User: A histidine on one of the target's helices sits ringed by binder side chains. The target is a bacterial ribonucleoside-diphosphate reductase, possibly just one domain, and the design is an 88-residue minibinder.

Target: MNQNLLVTKRDGSTERINLDKIHRVLDWAAEGLHNVSISQVELRSHIQFYDGIKTSDIHETIIKAAADLNLP

Starting binder: SSSMTIVPVKRKISDNIVSEGVEIEFPEDDEDQSVGVYIVRDKKSGRVMIVASVIYKSKDSLRATFMFINGATEEEAEKFVNAIVKAL

Folding the sequences together gives this model.
């Protein structure tokens, strides 16, 4: 199933600049590929993971979700 | 450009699905920002998927941007991963 997820932009000067660069690089690299889906998720104020969760754990969660949605 | 740390990562997602790629850590805040680019292979079907994820932790929030590309060839997936690493 093809999924087109909504991208939610945010007006934060420094963080927004970093996200814009990364989005440009991703869009550039994806040029010419098919079936591209991009999503942005933002979780606020109920997240208290600073010590208990690492970015590697979050990456793993995203990979598992992507596999569940797109592979058997 | 050259100030980032590239960490090879391989994960078994399920019995038939393996993820292989890199996680890129930035020197100033490697727990606050990270980019992952992966080729996800389903051994049973032979299908390949590209996953790119950008994680941005700040203050009391978590932001994630992720891209899924289905139906890529193995060659297209490798070129995509290499292009991202080179551009960052």
């Amino acid at each position: 199933m093809n999924q087109n997820l909504l991208v939610t932009k945010r007006d934060g000067s420094t963080e927004r600049i970093n996200l814009d660069k990364i989005h440009r690089v991703l869009d550039w690299a994806a040029e010419g590929l098919h079936n591209v889906s991009i999503s942005q998720v933002e979780l606020r104020s109920h997240i208290q993971f600073y010590d208990g969760i690492k970015t590697s754990d979050i990456h793993e969660t995203i990979i598992k979700a992507a596999a569940d949605l797109n592979l058997p | 450009s050259s100030s980032m740390t590239i960490v090879p990562v391989k994960r078994k997602i399920s019995d038939n699905i393996v993820s292989e790629g890199v996680e890129i850590e930035f020197p100033e805040d490697d727990e606050d920002q990270s980019v992952g680019v992966y080729i996800v292979r389903d051994k049973k079907s032979g299908r390949v998927m590209i996953v790119a994820s950008v994680i941005y932790k700040s203050k009391d929030s978590l932001r994630a941007t992720f891209m899924f590309i289905n139906g890529a060839t193995e060659e297209e997936a490798e070129k995509f991963v290499n292009a991202i690493v080179k551009a960052l």

Expert: That is target His59. Nearby, the binder's sixth strand pairs with a target strand. Every structure and binding effect here comes from computation rather than measurement.

User: Binder Asp30, in a loop, grazes target Thr55. Would swapping the start for D30N improve our hit?

Expert: No, the predicted move is lateral. Asn30 makes no lasting contact. The parent sequence, meaning the best design so far, stays as it is.

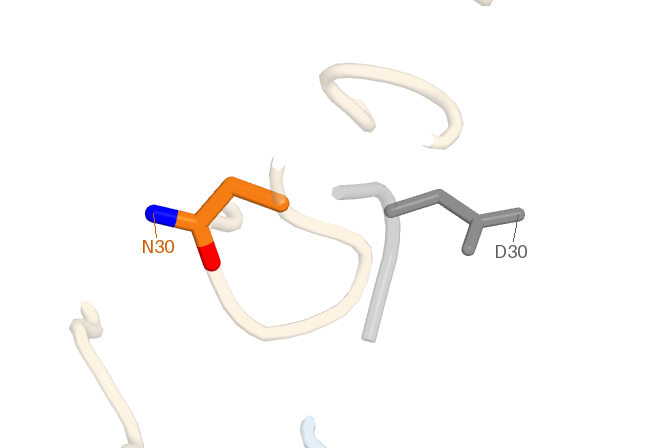
D30N, with the old side chain gray and the new orange; target residues, otherwise blue, are too distant to appear. Only one of the repeated predictions is pictured each time, with dashes for its possible hydrogen bonds; the discussion ignores those that don't recur across predictions.

User: Binder Phe68, on the sixth strand, pairs backbones with target Ser37 and rests on Ala66. Does F68I reduce affinity?

Expert: No, it raises predicted affinity and joins the parent sequence. Ile68 keeps both contacts, so its beta-branched shape may simply suit the strand better.

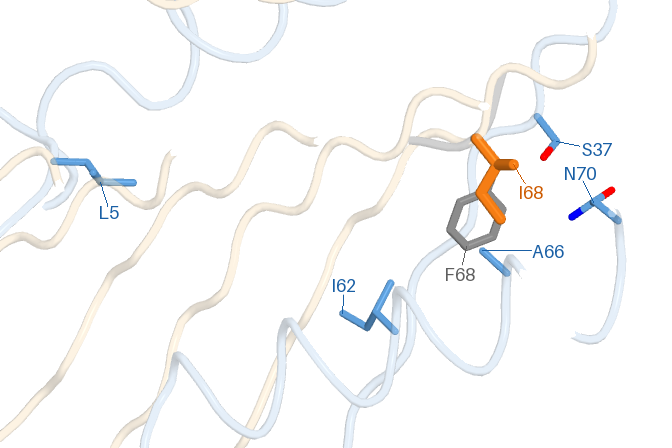
F68I beside target Ser37, Ile62 and Ala66.

User: Binder loop residue Asp29 has no stable contact, and helical Glu76 meets target Leu33. Do D29S and E76L render the binder less effective?

Expert: Yes, less effective, as modelled. Ser29 stays free and Leu76 still meets target Leu33, but the binder shifts and its strand pairing rearranges. Neither change can be blamed alone.

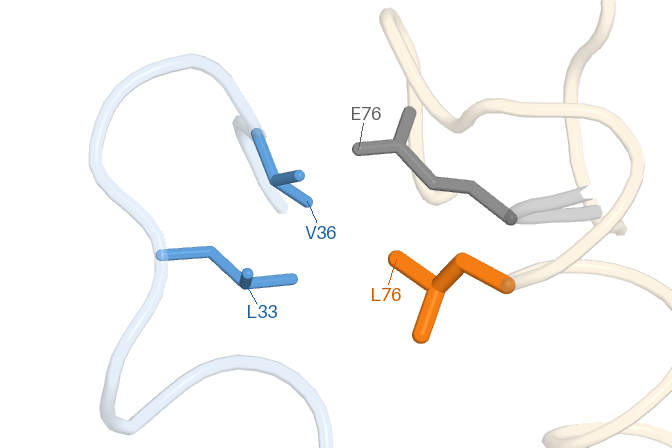
E76L near target Leu33 and Val36.

User: Binder Ala52, on the fifth strand, brushes target Leu26. Is binding enhanced by A52M?

Expert: No, predicted binding is diminished. Met52 reaches target Ile22, binder Val35 loses that contact, and the binder moves, suggesting too little room for methionine.

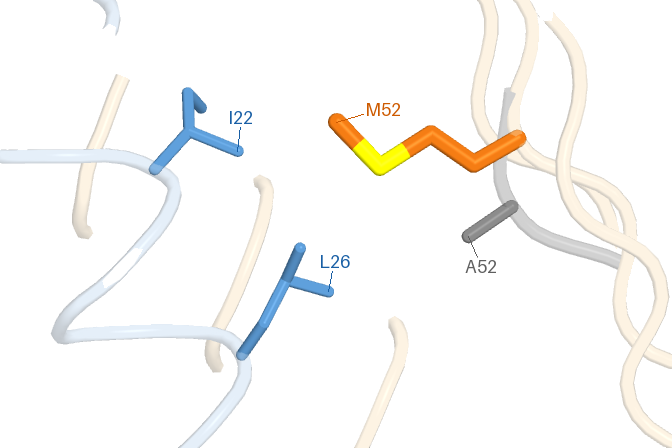
A52M with target Ile22 and Leu26.

User: Binder Ser3 lies free in a loop, while Lys57, on the fifth strand, hydrogen-bonds to target Ile53's backbone. Would S3A with K57L improve on the parent sequence?

Expert: No, the computed result is level. Ala3 stays free, and Leu57 lies against target Phe49, Ile53, Lys54 and Thr55, perhaps offsetting the lost bond.

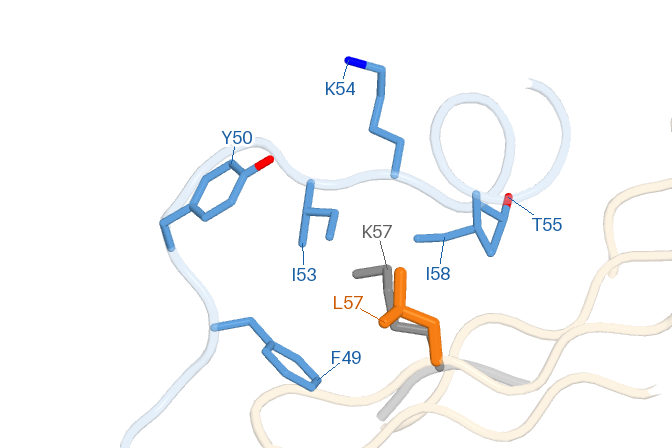
K57L among target Phe49, Ile53, Lys54 and Thr55.

User: In the current parent sequence, Asp30 has no lasting contact. Does D30N reduce affinity here?

Expert: No, expected affinity stays as is. Asn30 finds no steady partner either.

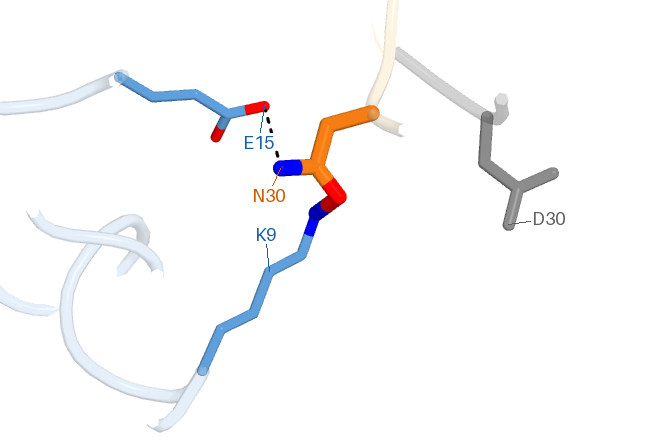
D30N with target Lys9 and Glu15.

User: On the binder's fourth strand, Ser34 touches target Thr55 and hydrogen-bonds to His59, while Tyr38 covers target His59 and Ile63. Do S34A and Y38Q make the binder less effective?

Expert: No, it is predicted to be about equally effective. Ala34 keeps both neighbours without the bond, and Gln38 keeps target Ile63. The strand pairing slips much as it does with A52M, so that slip need not be costly.

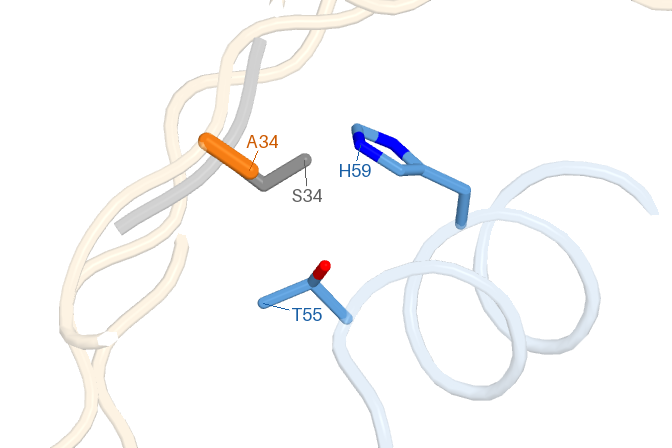
S34A beside target Thr55 and His59.

User: Is binding enhanced by S3K, at the binder serine that has no regular partner?

Expert: No, modelled binding is essentially unaltered, probably because Lys3 also fails to engage the target.

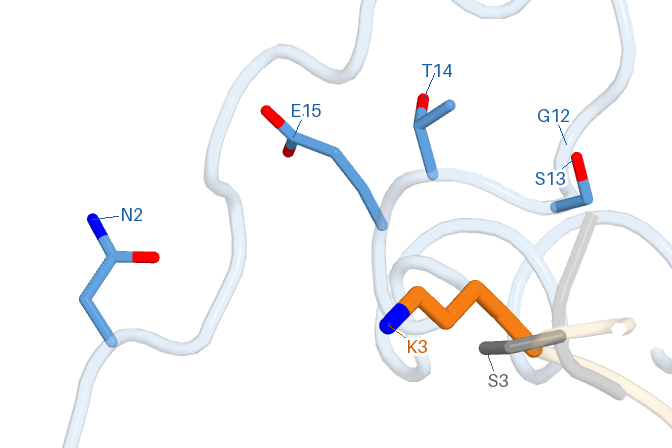
S3K with target Ser13, Thr14 and Glu15.

User: Binder Ile55, on the fifth strand, sits against target Ile58 and His59. Would adopting I55K improve our hit?

Expert: No, it is a predicted setback. Lys55 touches target Thr55 and hydrogen-bonds to His59 but leaves Ile58. The binder shifts, and its Arg11 loses a salt bridge to target Glu60. A charge seems ill suited to this partly nonpolar spot.

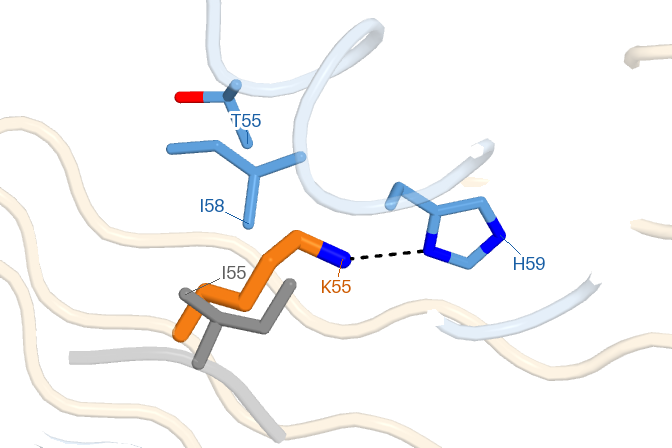
I55K beside target Thr55, Ile58 and His59.

User: Binder Arg47, on the same strand, hydrogen-bonds to target Asn70's backbone and leans on Leu71. Does R47W reduce affinity?

Expert: No, computed affinity is about the same. Trp47 keeps only target Leu71, so the bond appears dispensable.

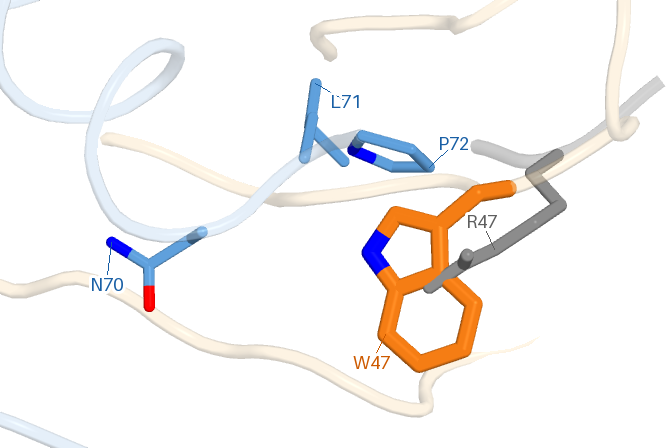
R47W near target Asn70, Leu71 and Pro72.

User: Binder Lys57 bonds to target Ile53. Binder Phe66, on the sixth strand, pairs with target Ser39 and touches Val41 and Ile62. Do K57L and F66V render the binder less effective?

Expert: No, about equally effective in the prediction. Leu57 meets target Phe49, Ile53, Thr55 and Ile58, while Val66 keeps the pairing and target Ile62. Packing gained and lost may balance.

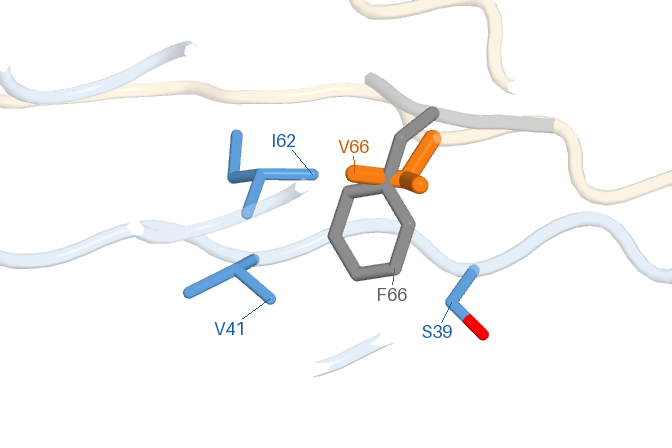
F66V with target Ser39, Val41 and Ile62.

User: Ile84, on the binder's helix, contacts target Val25, Leu26 and Ala29. Is binding enhanced by I84V?

Expert: Yes, predicted binding is enhanced, and the change is kept. Val84 holds target Val25 and Leu26, and binder Val54 gains target His23. A shorter side chain may let the helices settle together better.

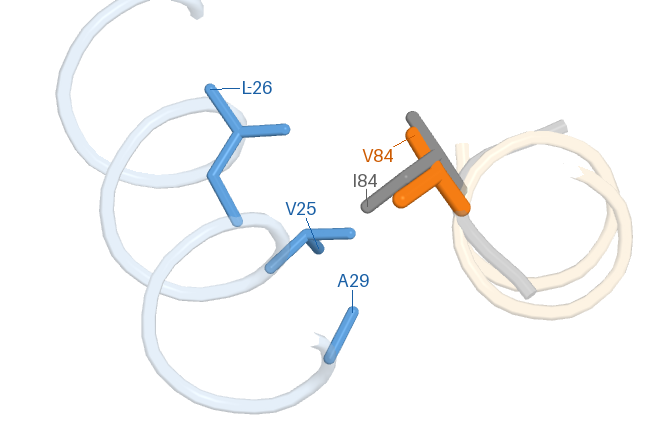
I84V facing target Val25, Leu26 and Ala29.

User: Binder Asp30 is still unengaged, and Phe66 now contacts target Ser39 and Ile62. Would trading the parent sequence for D30N with F66V improve our hit?

Expert: Yes, this step is a predicted improvement, and both carry forward. Asn30 skims target Thr55, Val66 keeps the pairing and target Ile62, and binder Lys59 gains a backbone bond to target Phe49. Neither change helps in earlier steps, so the combination or the Val84 background may matter.

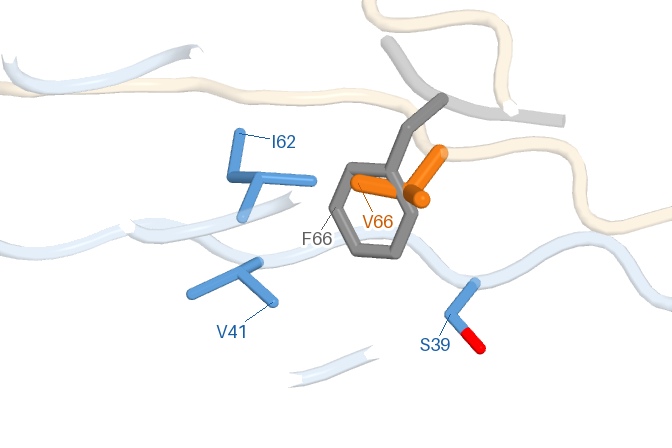
F66V beside target Ser39, Val41 and Ile62.

User: Binder Pro27, in a loop, has no persistent target contact. Does P27F reduce affinity?

Expert: Yes, it reduces modelled affinity. Phe27 finds no partner, and binder Arg63 loses its salt bridge to target Glu42. Proline's rigidity may help shape the loop.

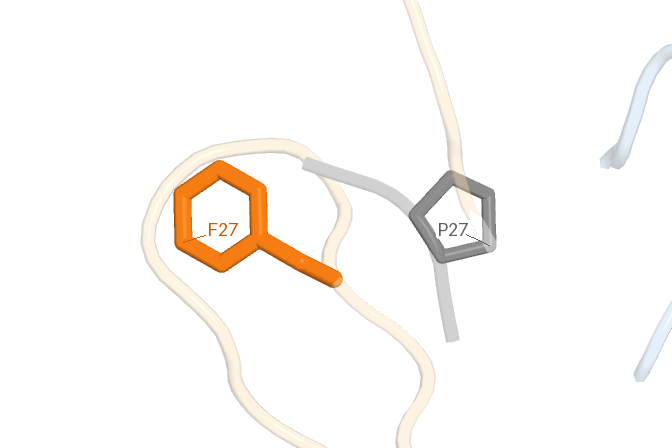
P27F, with no target residue near enough to draw.

User: Phe80, on the binder's helix, lies over target Ala29 and Ala30. Does F80E make the binder less effective?

Expert: Yes, it is predicted to be far less effective. Glu80 touches target Leu33 instead, the binder shifts, and its Lys57 loses bonds to target Tyr50 and Ile53. The alanines probably need a nonpolar cover and offer a carboxylate no partner.

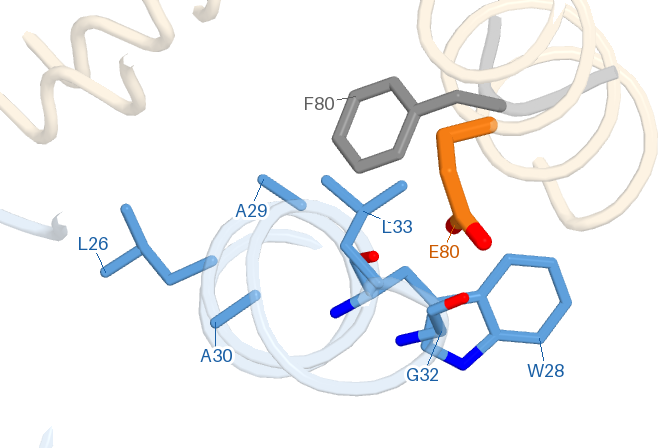
F80E near target Ala29, Ala30 and Leu33.

User: Binder loop residue Lys59 touches target Gln48 and makes backbone bonds with Phe49, Tyr50 and Asp51. Binder Met67, on the sixth strand, nestles among target Leu26, Ala30, Val36 and Ile38. Is binding enhanced by K59P with M67W?

Expert: No, expected binding is diminished. Pro59 only brushes target Gln48 and Phe49, while Trp67 meets target His23, Leu26 and Gln40 and hydrogen-bonds to Asp27. Proline lacks a backbone NH, and tryptophan may not fit the pocket, so either could be responsible.

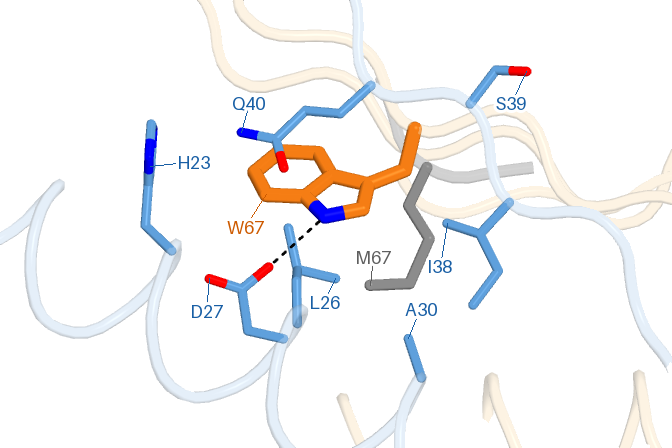
M67W among target His23, Leu26, Asp27 and Gln40.

User: In a binder loop, Glu31 grazes target Ile53 and Thr55, and Asp32 is free. Binder Lys57 bonds to the backbones of target Tyr50 and Ile53. Would switching to E31I, D32V and K57L improve our hit?

Expert: Yes, it is a computed improvement, and all three are kept. Ile31 rests on target Glu15, Arg16 and Leu19, Val32 meets target Asn18, Leu19 and Ile22, and Leu57 scarcely reaches target Ile47. Binder Asp29 and Asn30 gain hydrogen bonds to target Asn18 and Glu15, respectively. The less acidic, greasier loop plausibly suits this helix, though no change is isolated.

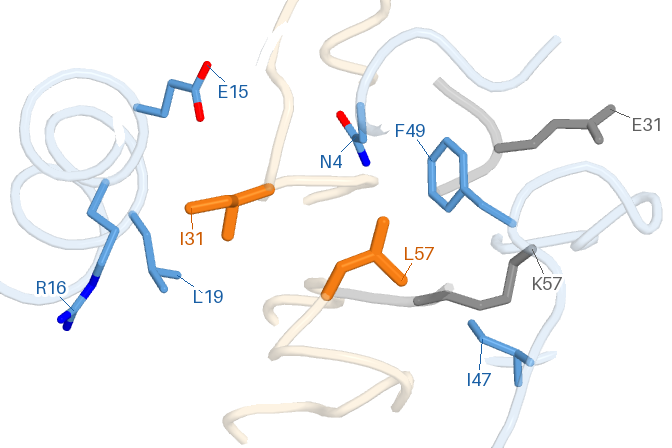
K57L and E31I with target Glu15, Arg16, Leu19 and Ile47.

User: Binder Glu76 still lies against target Leu33. Does E76V reduce affinity?

Expert: No, predicted affinity stays about level, and the parent sequence stands. Val76 keeps that contact, which apparently needs no charge.

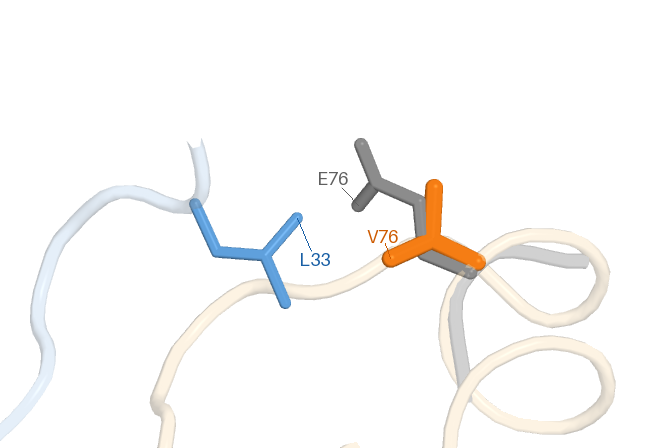
E76V beside target Leu33.

User: Which design is best overall, and what does this target want?

Expert: The best carries D30N, E31I, D32V, K57L, F66V, F68I and I84V. It is predicted to bind far better than the start, with a confidently modelled interface.

Its sequence is: SSSMTIVPVKRKISDNIVSEGVEIEFPEDNIVQSVGVYIVRDKKSGRVMIVASVIYLSKDSLRATVMIINGATEEEAEKFVNAVVKAL

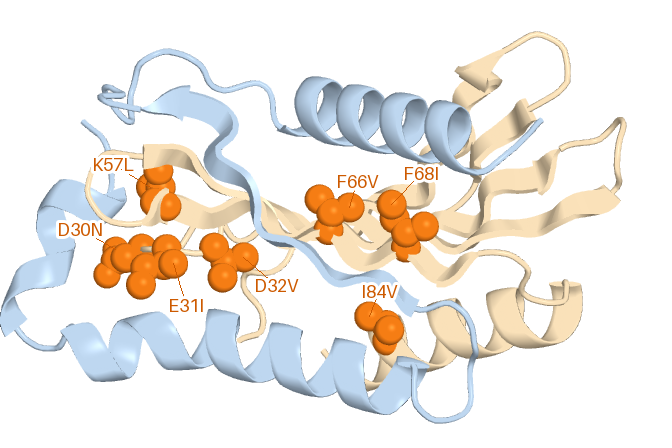
The final complex, target pale blue and binder pale orange, with side chains that differ from the start as orange spheres.

The predictions favor a binder strand, Leu62 through Asn70, paired along target Asn35 to Arg44. Isoleucine is preferred to phenylalanine at binder position 68, valine suffices at 66, and Met67 fills a nonpolar pocket. On the binder's helix, they favor Phe80 over target Ala29 and Ala30, and a compact valine at binder position 84.

Beside target His59, they favor nonpolar binder Ile55, while the hydrogen bond from binder Ser34 looks optional. Branched nonpolar residues at binder positions 31 and 32, facing target Leu19, are favored as a set with binder Leu57.

They argue against glutamate at binder position 80 above all, and against lysine at 55, methionine at 52, phenylalanine at 27, and the pairs D29S with E76L and K59P with M67W.